# Minibinder replacements on a DUF72 protein surface

The binder covers the edges of two strands, and the helices beside them, on a DUF72 domain-containing protein from Stenotrophomonas indicatrix.

Target sequence: SRMGRRPPGAAPPAPRPGAPPPPPPPPPPVRVACEPRHPSWFDDKADALLDDHGIARVAADPARVAGADQPGGARHWSYWRWHGQPRMYYSAYQQPQLCSLVAAAVEAAQAGEAWIILDNTAHGHAVPNALQLQSMLEHANA

Starting binder, 66 residues: VSVRRVRVVDSNDLRRGRIRDPRLRAIIERLLREFPSDGVTFAVRRIRRDPATGRLDIEDAVQRVQ

Here is the predicted structure of the unmutated complex.
Amino acid sequence: SRMGRRPPGAAPPAPRPGAPPPPPPPPPPVRVACEPRHPSWFDDKADALLDDHGIARVAADPARVAGADQPGGARHWSYWRWHGQPRMYYSAYQQPQLCSLVAAAVEAAQAGEAWIILDNTAHGHAVPNALQLQSMLEHANA
Amino acid sequence: VSVRRVRVVDSNDLRRGRIRDPRLRAIIERLLREFPSDGVTFAVRRIRRDPATGRLDIEDAVQRVQ
Repeated sequence: SRMGRRPPGAAPPAPRPGAPPPPPPPPPPVRVACEPRHPSWFDDKADALLDDHGIARVAADPARVAGADQPGGARHWSYWRWHGQPRMYYSAYQQPQLCSLVAAAVEAAQAGEAWIILDNTAHGHAVPNALQLQSMLEHANA
Repeated sequence: VSVRRVRVVDSNDLRRGRIRDPRLRAIIERLLREFPSDGVTFAVRRIRRDPATGRLDIEDAVQRVQ
């Protein structure tokens, strides 16, 4: 199925019989994220150094340092890790928190991949919270 | 479209382990020379195709570095 999208590029040339097989596709990119918890990592120097290496600074919830709830480091991709609050690892997230996260992730995704990791697994809430987020993303998708 | 670039994963599916890639280890060591290492976690995110099934798996090796 090939129809109905972007302006067509140049027509591809006819395939040639006996051509060698095309090379395999490249492996997906490797991404590295860093979750620091010391205040010295939350300044412009640290942000620039992480960005130079393409390393995302994890946007963490709860934030243990001012600004730790915001993505940083690499500018072309983002990584959230939400651990549960008020009881870390145990609590379910509620609709307003999940709505805020979706909005932030969709905005960040204009620049590249956005990853959301739910780490509130101790009472099993990460699975239903992930399903809620997935549903919200499907409704936001035009 | 930006929405399709958002990935949601619950952490039950994540692997824990050591980061063994020498290039990544060198970068991490450089960062740790510049900044305190207390409570720093590094995650390597890789999408891998399972050769047996052809399905895509998300692999995330998470290492707390001290």

The binder's first strand pairs with target A114 to L118, its second pairs with target R31 to E35, and its helix lies against target W41, L49 and H53. All structures and binding outcomes here are computed estimates, and none has been measured. Each trial modifies the parent sequence, the best design up to that point.

## Trial 1: V9->F/S11->A/A43->D

What do two first-strand-region replacements and a second-strand acid do?

Prediction: Binding strengthens, and this becomes the parent sequence. Binder D43 adds a hydrogen bond to target Y79 and a salt bridge to R81, a plausible but unisolated benefit. Binder F9 still packs on target W115 and I117, while binder A11 gives up serine's side-chain hydrogen bonds.

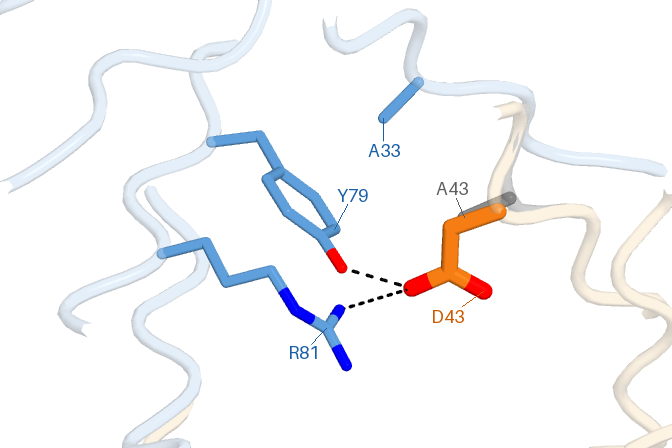
A43->D near target A33, Y79 and R81, with the old side chain gray, the new one orange and target residues blue. Throughout, dashed lines are the polar contacts of just the one model drawn; the description keeps to bonds found in a majority of the models.

## Trial 2: F35->L/T41->V/R45->I

How do three aliphatic replacements fare?

Prediction: Binding is essentially unchanged, so the parent sequence stays. Binder I45 removes a positive charge near target R81 and packs on Y79. Binder V41 loses a hydrogen bond to target R37, and binder L35 trades target K45 for S40. Gains and losses may cancel.

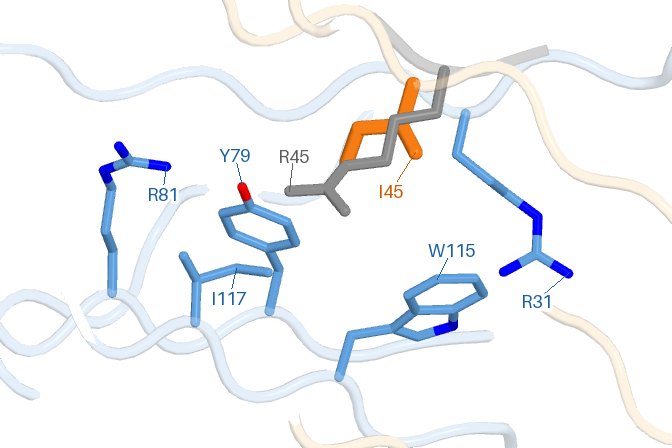
R45->I near target Y79, R81 and W115.

## Trial 3: I27->L/L32->M

What follows from exchanging two hydrophobic helix residues?

Prediction: Binding weakens sharply. In the parent sequence, binder I27 meets target H53 and binder L32 meets target W41. The variant has no reliable modelled placement, so contacts cannot explain the loss.

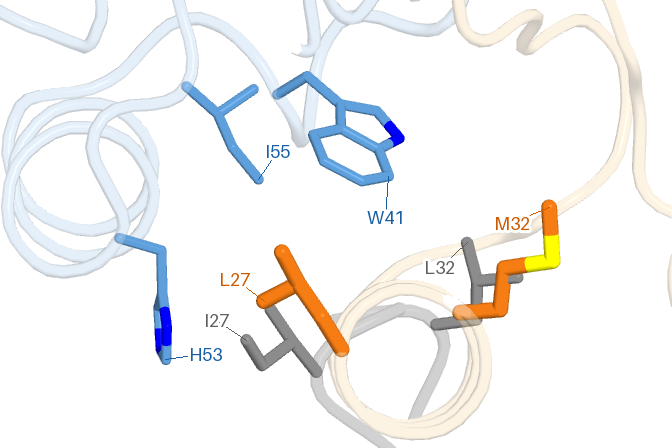
I27->L/L32->M near target W41, H53 and I55.

## Trial 4: F35->Y/P36->D

What does extra polarity do in the loop after the helix?

Prediction: The pair greatly weakens binding. Binder D36 gains hydrogen bonds to target H38 and S40, but binder Y35 loses target K45 and the binder shifts. Proline's rigidity may matter more than the added bonds.

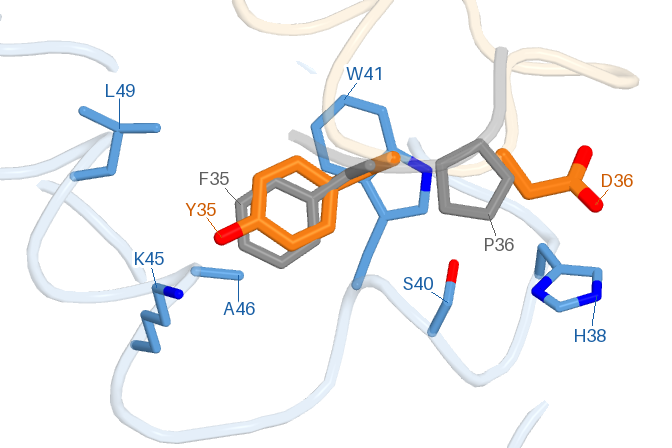
F35->Y/P36->D near target H38, S40, W41 and K45.

## Trial 5: R5->K/G39->E/I47->A

How does the interface respond to these scattered replacements?

Prediction: Binding is much weaker. Binder K5 adds contact with target E113, and binder E39 forms a salt bridge with target R64. However, binder A47 loses isoleucine's backbone bond to target P29 and only grazes W115, which may loosen the strand's end as the binder shifts.

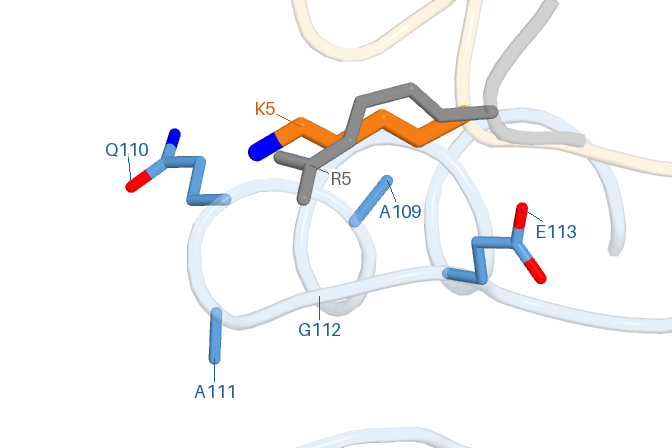
R5->K near target G112 and E113.

## Trial 6: R5->N/D43->F/V44->I

What happens with an amide at binder position 5 and bulkier second-strand residues?

Prediction: Binding weakens. Binder F43 packs on target Y79 and R81 but cannot make aspartate's hydrogen bond or salt bridge, a possible cause. Binder N5 also loses target G112, while binder I44 keeps target V32.

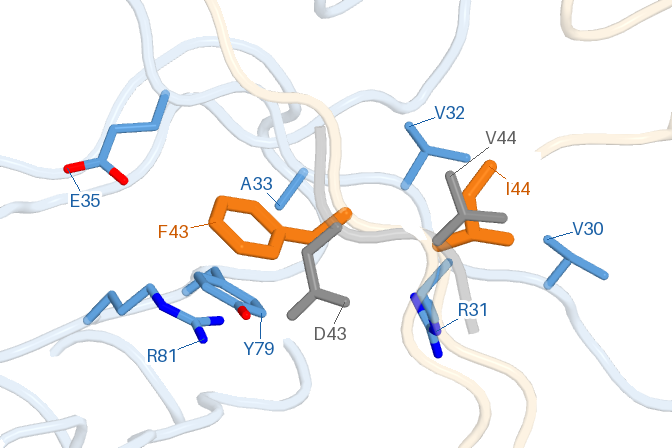
D43->F/V44->I near target V32, Y79 and R81.

## Trial 7: R46->Y

Does a ring at this second-strand position matter?

Prediction: Binding holds about level, and the parent sequence stays. Binder Y46 packs on target V30 as arginine does. Although the binder shifts, either side chain seems to serve.

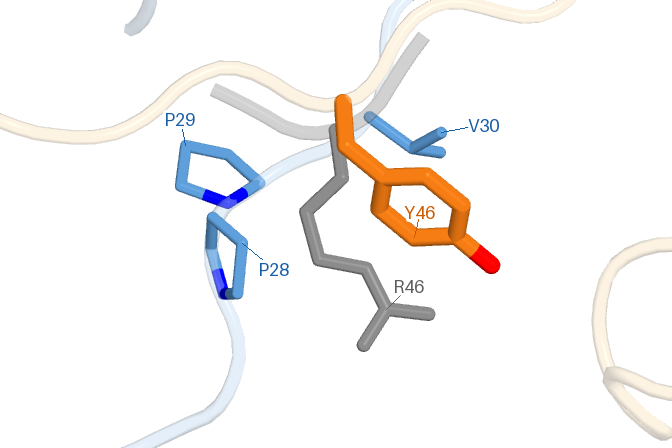
R46->Y near target P28, P29 and V30.

## Trial 8: I27->L

What does this helix replacement do alone?

Prediction: It weakens binding. Binder L27 keeps target H53 and adds I55, but the binder shifts and its L24 leaves target V32. Isoleucine's branching may seat the helix better. The larger drop in trial 3 suggests that L32->M adds a cost there.

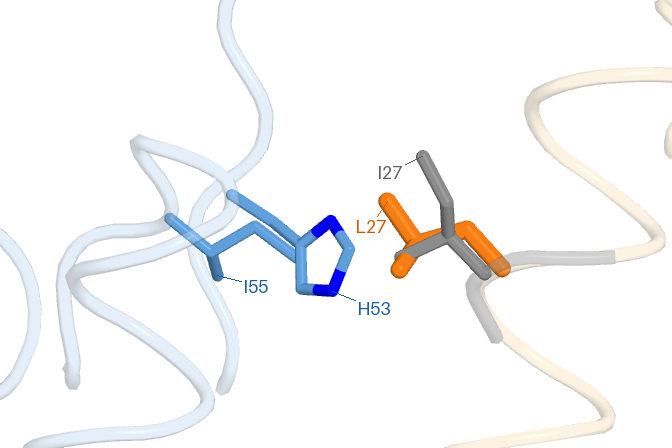
I27->L near target H53 and I55.

## Trial 9: L31->N/D38->L/R45->G

What comes of altering helix, loop and second strand together?

Prediction: Binding weakens severely, with no dependable placement. In the parent sequence, binder L31 packs on target L49 and L50, which should suit asparagine poorly, while binder D38 only brushes target H38. Glycine at binder position 45 could also destabilize the strand.

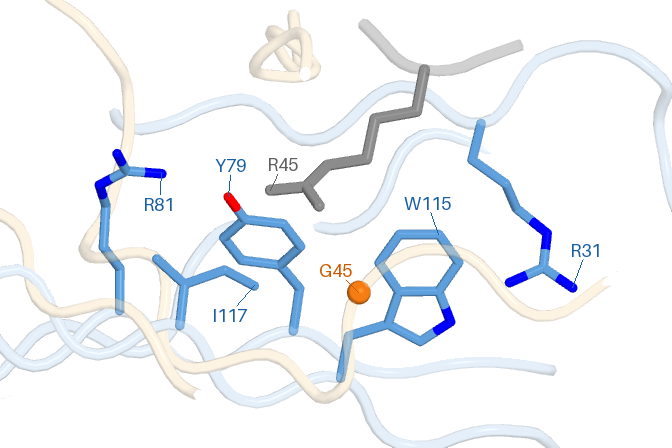
R45->G overlaid on the parent sequence's pose, near target Y79, R81 and W115.

## Trial 10: A11->D/L24->Y/L31->E

How are two acids and a tyrosine received?

Prediction: A large weakening of binding results, and the complex cannot be modelled confidently. Judging from the parent sequence, binder D11 would face acidic target D119, binder E31 would put charge against target L49 and L50, and binder Y24 might crowd target V32. Any could contribute.

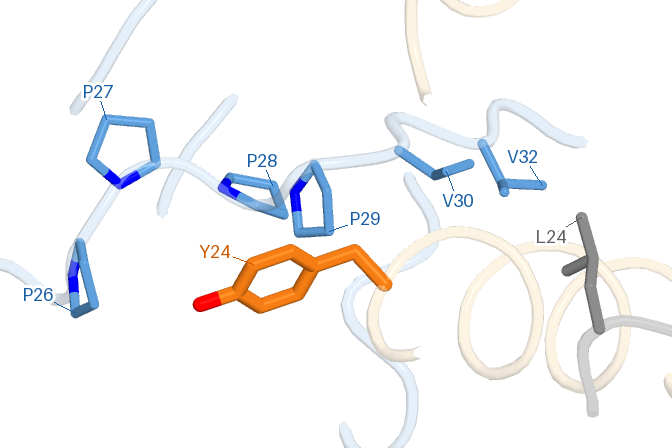
L24->Y overlaid on the parent sequence's pose, near target V30 and V32.

## Trial 11: L24->F/F35->Y

What do these aromatics do at opposite ends of the helix?

Prediction: Together they weaken binding. Binder F24 reaches target V30 as well as V32. Binder Y35 hydrogen-bonds to the backbone of target A46 but loses K45, as in trial 4. The contacts give no clear cause.

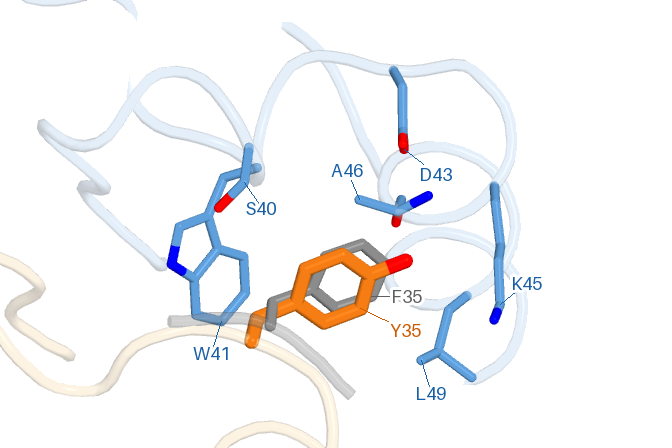
F35->Y near target W41, K45 and A46.

## Trial 12: R45->L

What does leucine do in place of this second-strand arginine?

Prediction: It strengthens binding and is carried into the parent sequence. Binder L45 keeps its backbone bond to target R31 and packs on R31 and Y79. Relief of repulsion from target R81 probably helps. Isoleucine offers similar relief in trial 2, where its shape or the accompanying replacements may mask a gain.

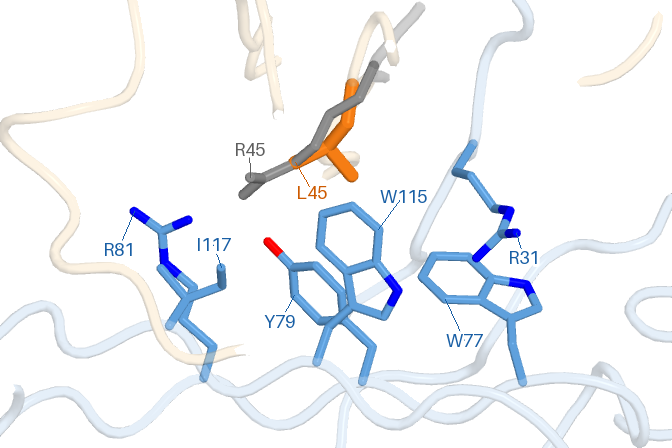
R45->L near target R31, Y79 and R81.

## Trial 13: F42->A/D43->Q

What follows from replacing two neighbours midway along the second strand?

Prediction: Binding becomes far weaker. Binder F42's packing on target C34 disappears, as do binder D43's bonds to target A33, Y79 and R81. Neither new residue keeps a stable contact and the binder shifts, suggesting that this pair anchors the strand.

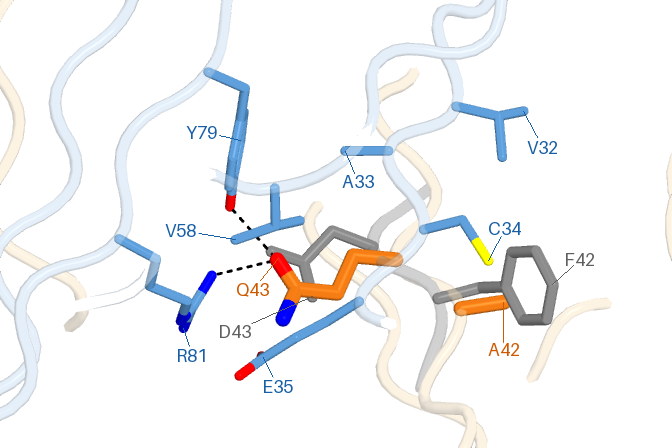
F42->A/D43->Q near target C34, Y79 and R81.

## Trial 14: R7->Y/D13->N

How do a first-strand ring and a loop amide fare?

Prediction: Binding strengthens, and both replacements join the parent sequence. Binder Y7 keeps arginine's backbone bond to target I116, adds one to A114, and packs on E113 and W115. Binder position 13 has no lasting contact either way, so tyrosine is the likelier contributor, though it is not tested alone.

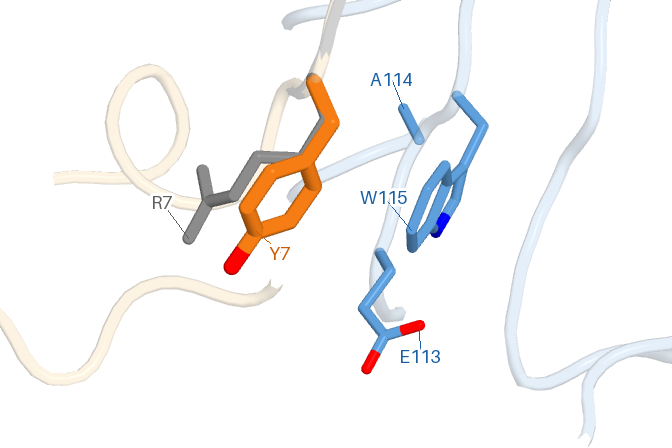
R7->Y near target E113, A114 and W115.

## Trial 15: V3->A/V6->I/R30->F

What does resizing two valines do alongside a helix phenylalanine?

Prediction: This combination weakens binding. Binder A3 loses target V106 and L137, while binder I6 keeps valine's contacts and adds target A109 and A114. Binder F30, like arginine, hardly reaches the target, and binder E34 loses target L49.

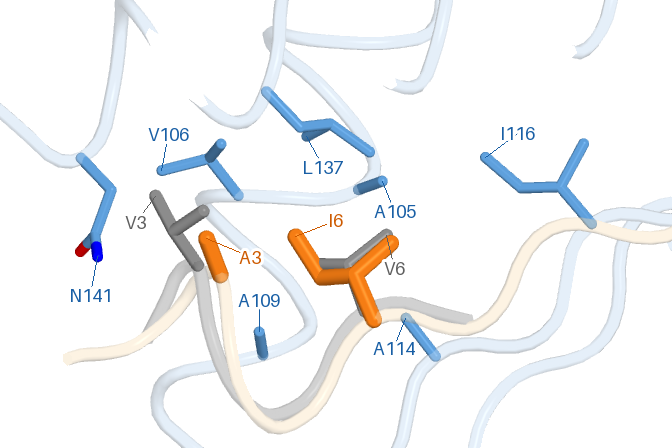
V3->A/V6->I near target V106, A109, A114 and L137.

## Trial 16: V3->A

What does this loop replacement do by itself?

Prediction: Binding changes little, and the parent sequence stays. Binder A3 merely skims target V106, L137 and N141, so valine's packing there appears dispensable. The loss in trial 15 probably involves the other replacements.

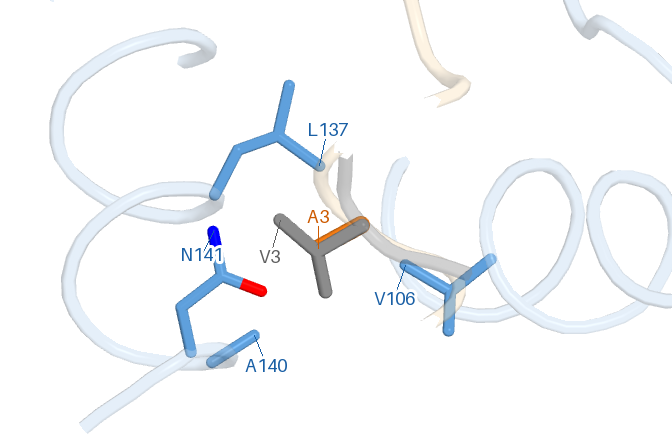
V3->A near target V106, L137 and N141.

## Trial 17: V6->I/I47->P

How does one replacement in each paired strand play out?

Prediction: Weaker binding follows. Binder I6 again adds target A109 and A114, perhaps crowding that site. Binder P47 still packs on target W115 but lacks the amide hydrogen to donate to a partner strand, and the backbone bond to target P29 disappears.

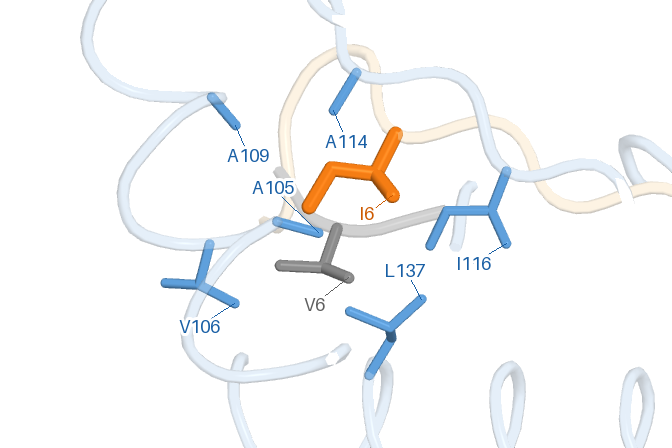
V6->I near target A105, A109, A114 and L137.

## Trial 18: Q63->N

Does a shorter amide on the third strand matter?

Prediction: The replacement weakens binding. Binder Q63 is barely in reach of target R81, whereas binder N63 hydrogen-bonds to it. The contacts do not explain this result.

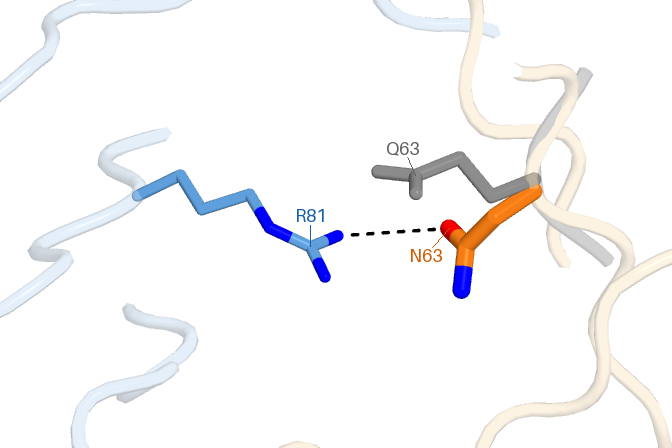
Q63->N near target R81.

## Trial 19: V3->A/V6->I/I47->P

What happens when the replacements of trials 16 and 17 are combined?

Prediction: Binding weakens relative to the parent sequence. Binder A3 makes no lasting contact, binder I6 again adds target A109 and A114, and binder P47 lacks the bond to target P29. Every variant with V6->I loses ground, although none isolates it.

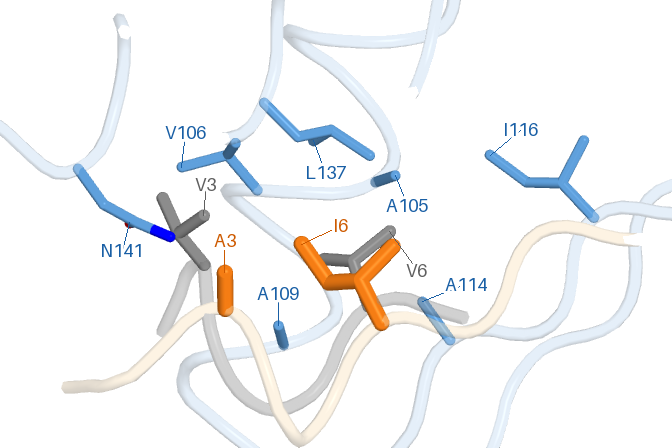
V3->A/V6->I near target V106, A109, A114 and L137.

## The resulting design

The best design, from trial 14, carries R7->Y/V9->F/S11->A/D13->N/A43->D/R45->L. It has a confidently modelled interface and is predicted to bind much more strongly than the starting binder.

Final sequence: VSVRRVYVFDANNLRRGRIRDPRLRAIIERLLREFPSDGVTFDVLRIRRDPATGRLDIEDAVQRVQ

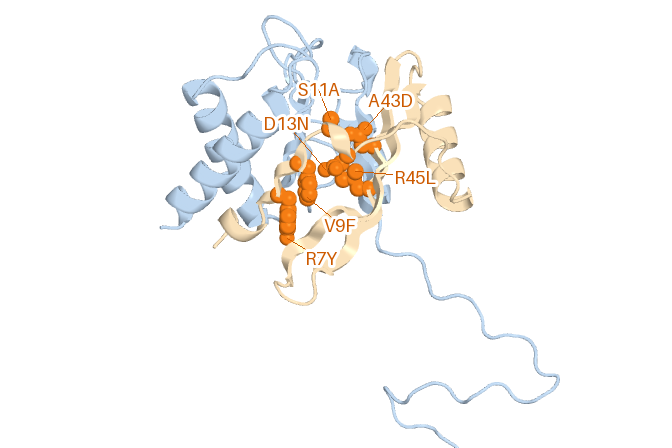
The whole final complex, with the target pale blue, the binder pale orange and side chains that differ from the start as orange spheres.

## What the target wants

The predictions favor intact backbone pairing along both target strand edges. On the binder's first strand, they favor valine at 6 and aromatics at 7 and 9 against target W115. On the second, they favor F42 against target C34, an acid at 43 for target Y79 and R81, leucine rather than arginine at 45, and isoleucine at 47. Binder L24, I27, L31, F35 and P36 hold the helix and following loop against target V32, H53, L49 and W41, while binder positions 3 and 46 tolerate the replacements tried.

The predictions disfavor leucine at binder position 27 and asparagine at 63. With less certainty, since these come in combinations, they disfavor isoleucine at 6, polar residues at 31, tyrosine at 35, and alanine or proline at 47. An added hydrogen bond or contact does not by itself ensure stronger predicted binding.